The surface this nanobody covers on the HicB-like antitoxin domain-containing protein from Lactobacillales has two parts: a set of strands with exposed backbone, and a neighbouring helical face where hydrophobic side chains lie among acidic ones. All structures and outcomes here come from a predictive model, and none has been tested experimentally.

The target sequence is: MVIYYAVFNFAEDGINVVFPDLDNAATFGENMHEALYMAKDLLAGWLINAEDEKEAFPVPSDHLSIPVAPEDLLIPIEIDLAFYRKKFNSKPIKKTLTIPSYLNDLGNEAKINFSATLTEALKEKLEV

The starting nanobody is: EVQLVESGGGLVQAGGSLRLSCVASGIIIDDDHLAWYRQPPGNERDWVATIYEDRTGYADSVKGRFTVSRDNAKNTLYLQMNSLEPEDTATYYCWDLRNRIWGQGTLVTVSS

Numbering runs sequentially along each chain, not by an antibody scheme. On the strand side, the binder's framework Y37 and CDR2 T50 hydrogen-bond to target backbone, while framework W47 rests on the target's N16 and A26. H33 of CDR1 bridges strand and helix, and CDR3 lies along the helical face. Each round modifies the baseline, the best design so far, and is compared with it.

The first round, Y52T+G57H+R100G, ranks far lower and yields no reliable pose. In the baseline, CDR2's Y52 lies on the target's M38 and G57 grazes its F28. R100 of CDR3 lies across the target's W46, N49 and A50, hydrogen-bonding there and pairing with E55. Glycine can do none of that, though the other changes may share the blame.

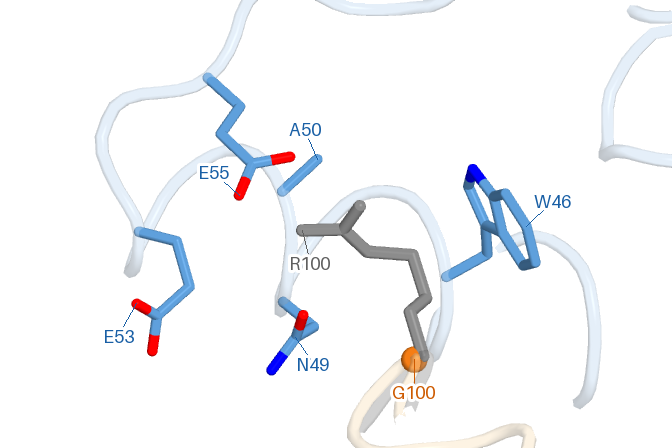
R100G laid onto the earlier pose near the target's W46, N49 and E55, with the old side chain gray, the new one orange and target residues blue. The close-ups each come from a single predicted structure, whose polar contacts are dashed; the text follows the consensus of the predictions, so the two can differ.

R55V, in CDR2, is predicted to be harmful. Valine still touches the target's F28 and E34 but cannot form arginine's salt bridge to E34, and the binder's T50 slips off F28. Either the lost charge or the short, branched shape could matter.

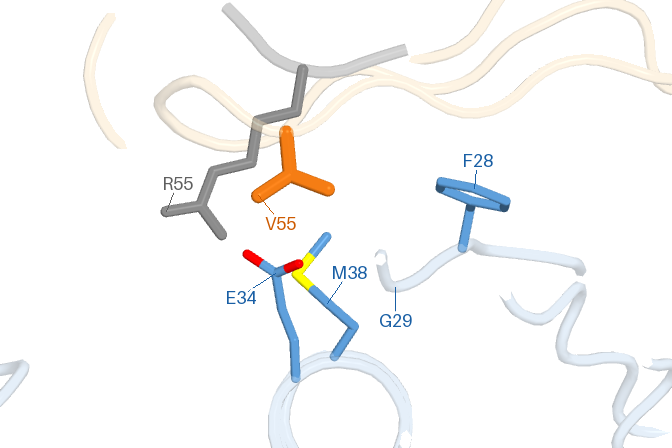
R55V beside the target's F28, E34 and M38.

With G57E+R100K the design ranks much lower, and the model cannot place it with confidence. Lysine keeps the charge at binder position 100 but lacks arginine's flat, hydrogen-bonding guanidinium group. Glutamate, meanwhile, puts bulk and charge near the target's F28, so the cause is unresolved.

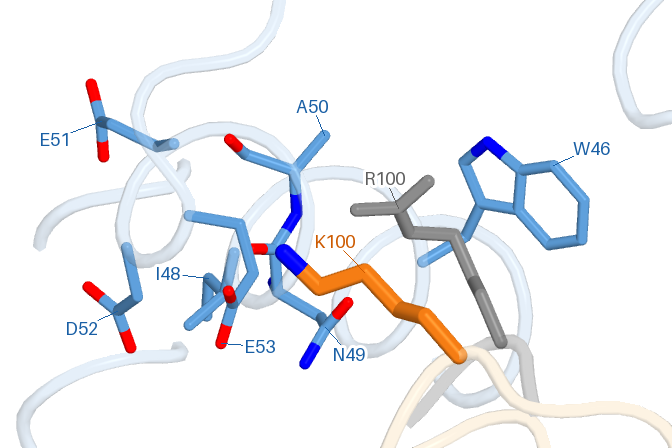
R100K laid onto the earlier pose, by the target's W46, N49 and A50.

H33R+T56W is expected to reduce affinity sharply, again leaving no dependable pose. The binder's H33 hydrogen-bonds to the target's T27 and fits against D41 and L42. Arginine might pair with that aspartate but may be too long for the space, and tryptophan adds much bulk where CDR2's T56 only brushes F28.

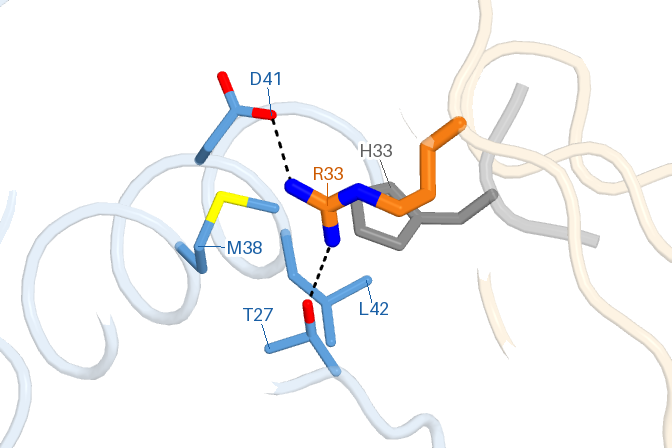
H33R among the target's T27, M38, D41 and L42.

T50S+N99Q ranks far below the baseline, with no trustworthy placement. The binder's T50 bonds to the backbone of the target's A26 and packs against F28; serine keeps the hydroxyl but gives up the methyl. N99, in CDR3, only skims the target's N49. That makes T50S the likelier culprit, although neither is tested alone.

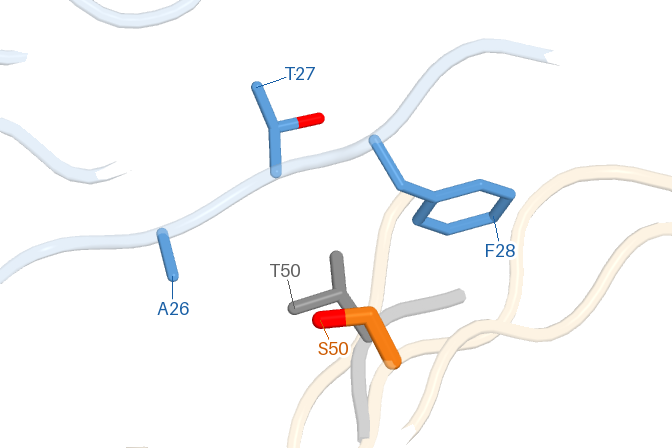
T50S next to the target's A26, T27 and F28.

R55P+R100E is predicted to be very harmful, and its pose is uncertain. Both binder arginines had salt bridges, to the target's E34 and E55 respectively. Glutamate at 100 would face a like charge, and proline constrains the CDR2 backbone.

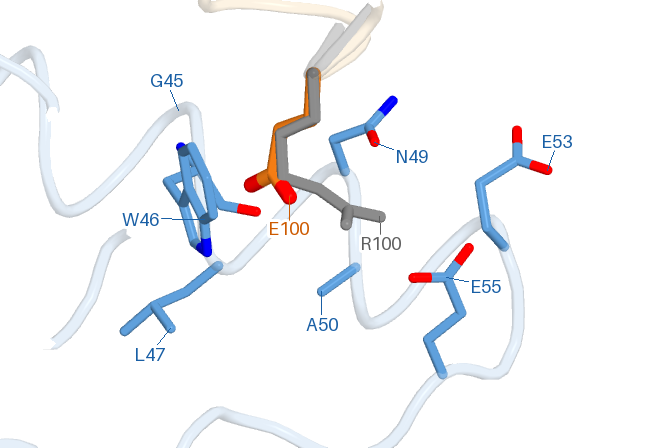
R100E laid onto the earlier pose, near the target's W46, N49, E53 and E55.

T56I ranks higher and becomes the baseline. Like threonine, isoleucine makes only glancing contact with the target's F28. Elsewhere the binder's T50 gains packing on the target's T27, and its Y37 loses packing on N24. The contacts do not really explain the gain.

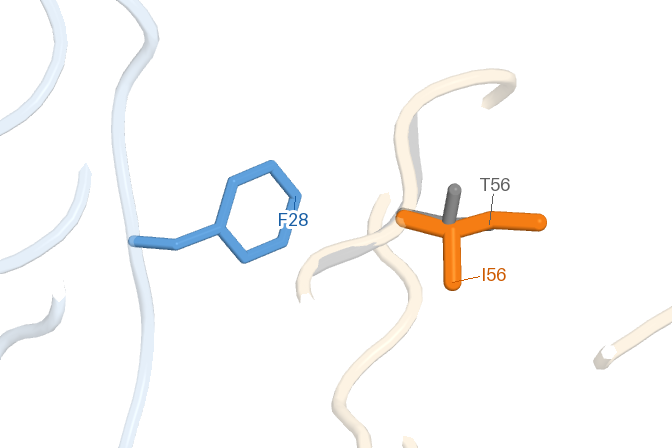
T56I near the target's F28.

Y52Q is expected to reduce affinity. In this baseline the binder's tyrosine packs against the target's M38 and D41 and hydrogen-bonds to D41, whereas glutamine keeps only M38. The binder's H33 also leaves D41, and T50 leaves F28. The broad ring probably helps seat its neighbours.

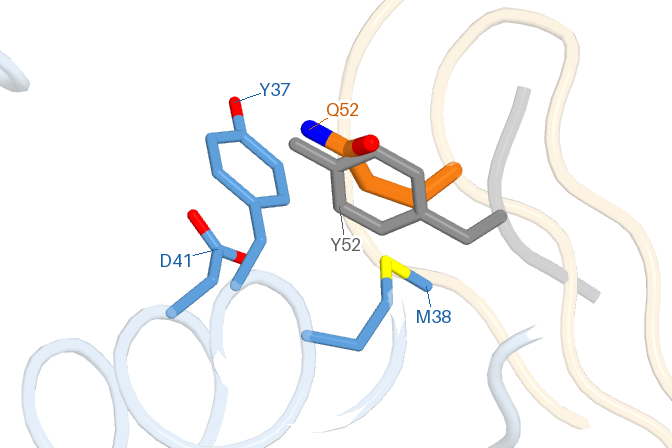
Y52Q by the target's Y37, M38 and D41.

Combining that change with another, Y52Q+R100K, ranks far lower. Glutamine now touches the target's M38 and D41, without a hydrogen bond. Lysine keeps the salt bridge to the target's E55 but loses the hydrogen bond to N49 and the packing on A50. Since Y52Q alone costs less, positive charge at 100 appears insufficient, at least in this pairing.

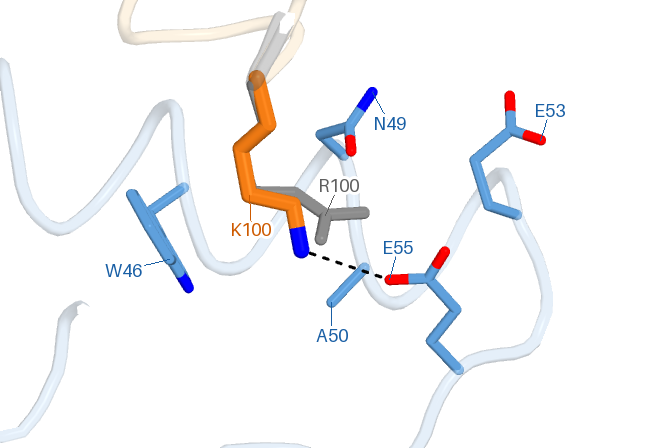
R100K against the target's W46, N49, A50 and E55.

Y52R+R55N is predicted to be harmful. The binder's R52 stays on the target's M38 and forms a salt bridge with D41, while N55 gives up the bridge to E34 and the contact with F28. The binder's T50 loses F28 too. The new ion pair evidently does not offset these losses.

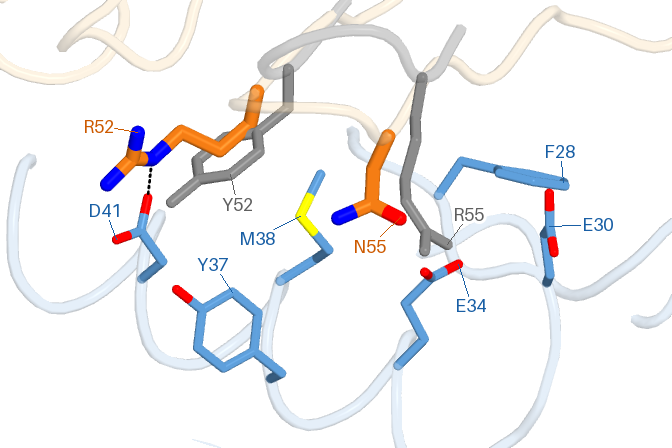
Y52R+R55N with the target's F28, E34, M38 and D41.

R98K+N99R, both in CDR3, is expected to enhance affinity, and the pair is carried forward. Lysine retains the salt bridge to the target's D41 and the contact with G45, and trades F88 for packing on D41 and L42. R99 hardly touches the target's N49, but the binder's R100 gains a bond to that residue's backbone. Closer packing or added positive charge on an acidic face could each account for it.

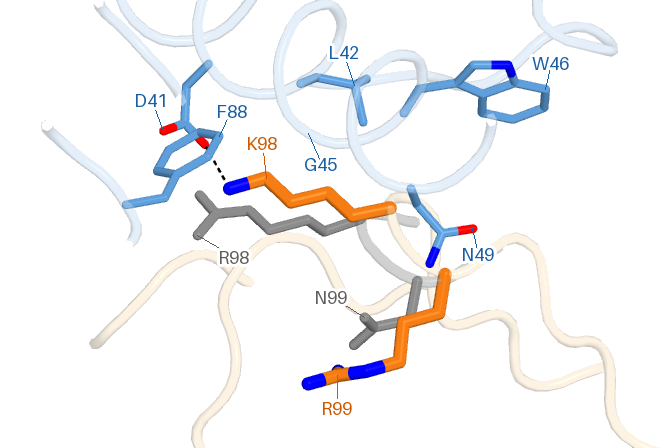
R98K+N99R along the target's D41, L42, G45 and N49.

T50R+I56A+R99S drops far down the ranking. Arginine reaches the target's N16 and still touches F28, but threonine's bond to the A26 backbone is gone, and the binder's H33 leaves D41 and L42. Positions 56 and 99 remain marginal contacts, so I suspect the long side chain at 50 shifts the fit.

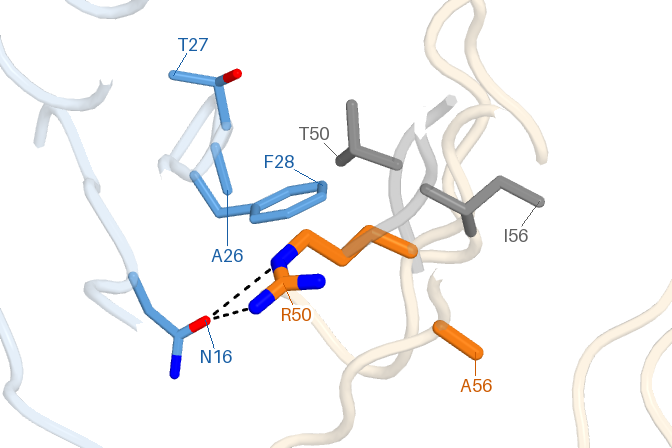
T50R+I56A near the target's N16, A26, T27 and F28.

R55N on its own is predicted to be harmless, ranking about level, and the baseline stays. Asparagine keeps the target's F28 and drops E34. That salt bridge therefore looks dispensable here, which suggests that valine's earlier cost involves shape and that Y52R contributes to the cost of Y52R+R55N.

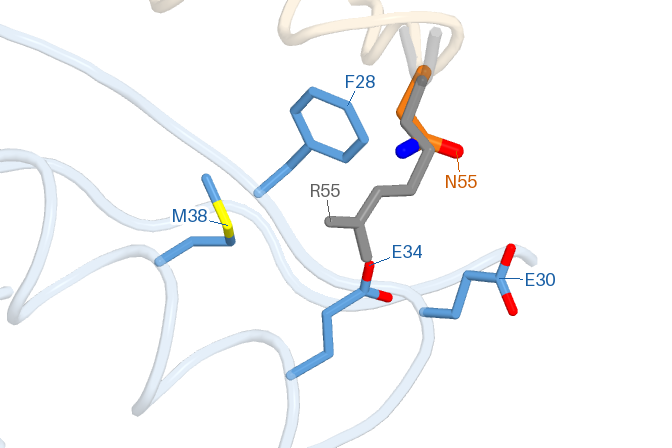
R55N beside the target's F28 and E34.

H33Y+K98E is expected to weaken binding greatly, and no convincing pose emerges. In the baseline both binder residues engage the target's D41, histidine by a hydrogen bond and lysine by a salt bridge. Glutamate would likely repel that aspartate, and tyrosine may crowd the space beside L42.

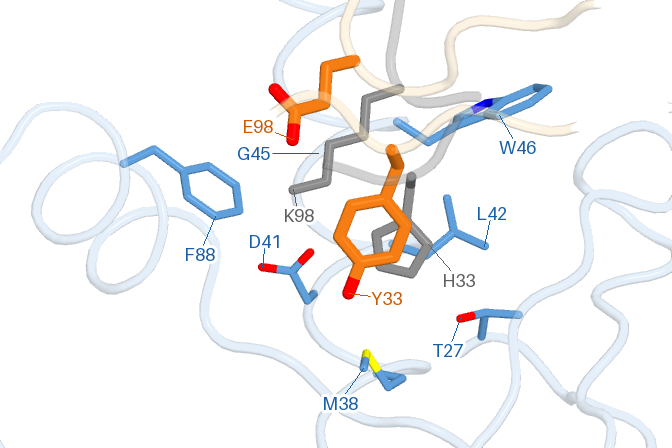
H33Y+K98E laid onto the earlier pose, around the target's T27, D41 and L42.

H33M+I56M+K98A leaves the ranking essentially unchanged and is not kept. M33 swaps hydrogen bonds for packing on the target's M38 and L42, M56 still just brushes F28, and A98 retains only G45. The binder's Y52 regains a hydrogen bond to D41, perhaps compensating. Losing the charge at 98 can thus be tolerated in this combination.

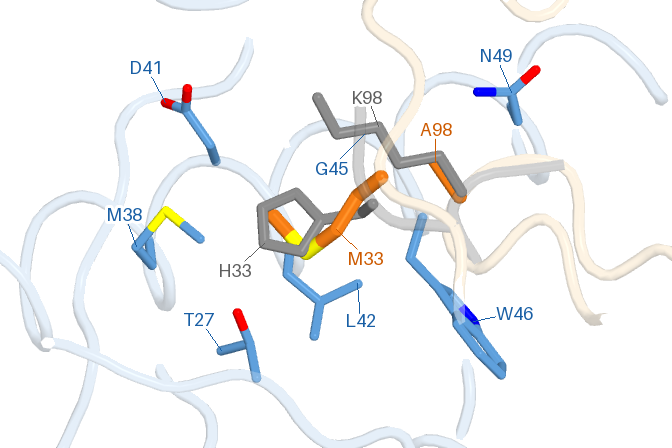
H33M+K98A by the target's M38, D41, L42 and G45.

Y52V+G57I+L97I ranks lower. Valine all but loses tyrosine's contacts with the target's F28, M38 and D41. I57 packs against F28, while the binder's T50 loses its bond to the A26 backbone. In CDR3, I97 keeps leucine's contacts with the target's A25 and L42, so the CDR2 changes are the more plausible cause.

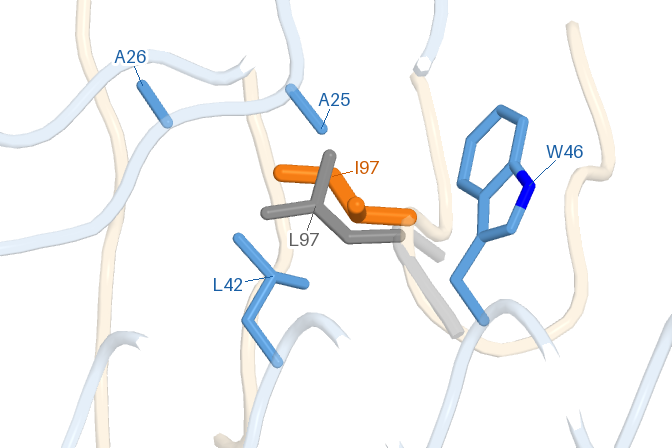
L97I near the target's A25, L42 and W46.

H33M alone is predicted to be harmless, with no gain to carry forward. Methionine holds on to the target's L42 without histidine's hydrogen bonds to T27 and D41, and the binder's D32 no longer sits close to the like-charged D41. Filling this space may matter more than hydrogen bonding.

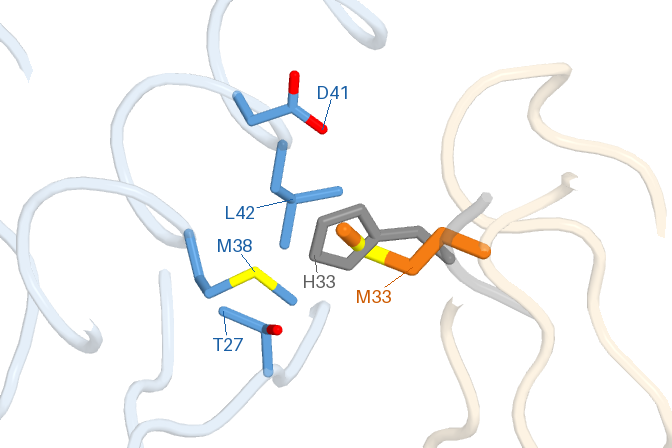
H33M among the target's T27, M38, D41 and L42.

R55Y+I56V+L97I is predicted to be helpful and becomes the baseline. Tyrosine gives up the target's E34 and packs against F28, a natural partner for an aromatic ring. V56 remains peripheral, and I97 shifts from the target's A25 to W46 while keeping L42. The binder's H33 adds contact with M38. Better hydrophobic fit is a reasonable reading, but no single change can take the credit.

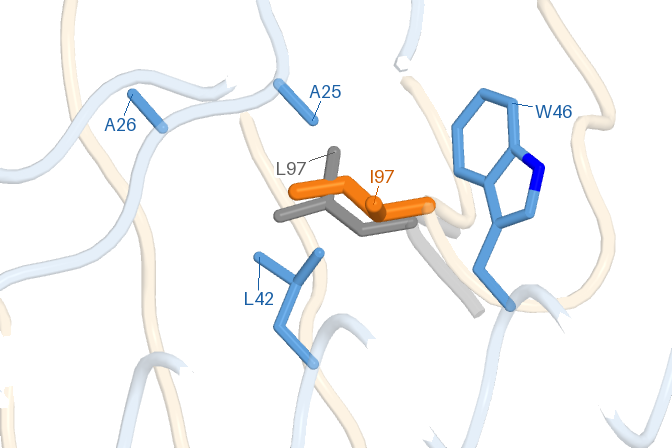
L97I with the target's A25, L42 and W46.

G57H by itself ranks far lower. Histidine hydrogen-bonds to the target's N16 and packs against F28, which glycine scarcely reaches. Yet the binder's T50 loses F28, H33 loses M38 and Y52 loses D41. The added bulk seems to displace more valuable contacts, and may also have contributed to the first round's result.

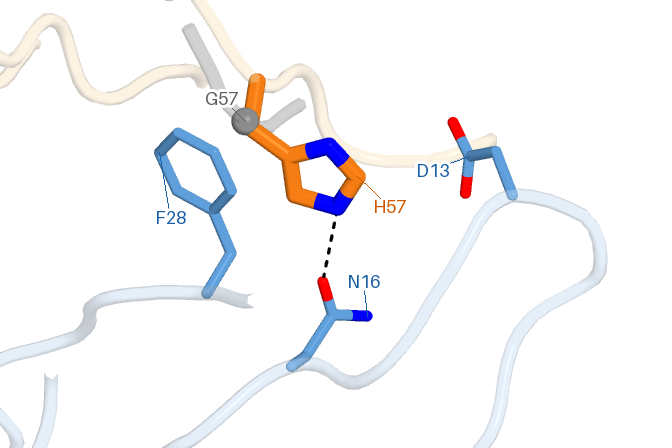
G57H near the target's D13, N16 and F28.

The best design overall is the one from R55Y+I56V+L97I. It differs from the start by R55Y+T56V+L97I+R98K+N99R, ranks far higher, and has a confidently predicted interface.

Its sequence is: EVQLVESGGGLVQAGGSLRLSCVASGIIIDDDHLAWYRQPPGNERDWVATIYEDYVGYADSVKGRFTVSRDNAKNTLYLQMNSLEPEDTATYYCWDIKRRIWGQGTLVTVSS

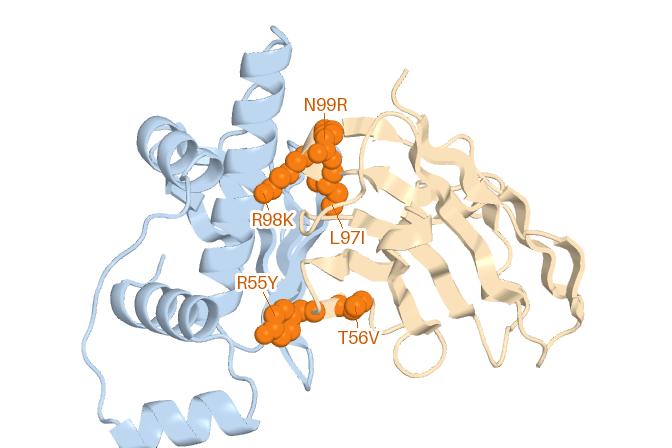
The final complex, with the target pale blue, the binder pale orange and side chains that differ from the start as orange spheres.

On the target's strand side, the predictions favor a compact fit. The binder's Y37 and T50 hydrogen-bond to exposed backbone at the target's N24 and A26, with W47 packing alongside and framework K63 pairing with the target's D13. Threonine at 50 and glycine at 57 are best kept, since every variant replacing either ranks lower. Near the target's F28, binder position 55 accepts tyrosine or asparagine without a salt bridge, and 56 suits a modest aliphatic residue.

On the helical face, they favor tyrosine at binder position 52 over the target's M38 and D41, histidine or methionine at 33 against L42, and W95 with an aliphatic residue at 97 on the patch around L42 and W46. Lysine at 98 complements the target's D41, though its charge is not always needed, and arginine at 99 accompanies it in the best design. Arginine at 100 combines packing on the target's W46, hydrogen bonding to N49 and a salt bridge to E55, and no variant lacking it does well.

The predictions argue against acidic residues at binder positions 98 and 100 and larger side chains at 33, though that evidence comes from combined changes. They also argue against losing the ring at 52, and against any new contact that comes at the expense of the existing fit on the target's F28, M38 and D41.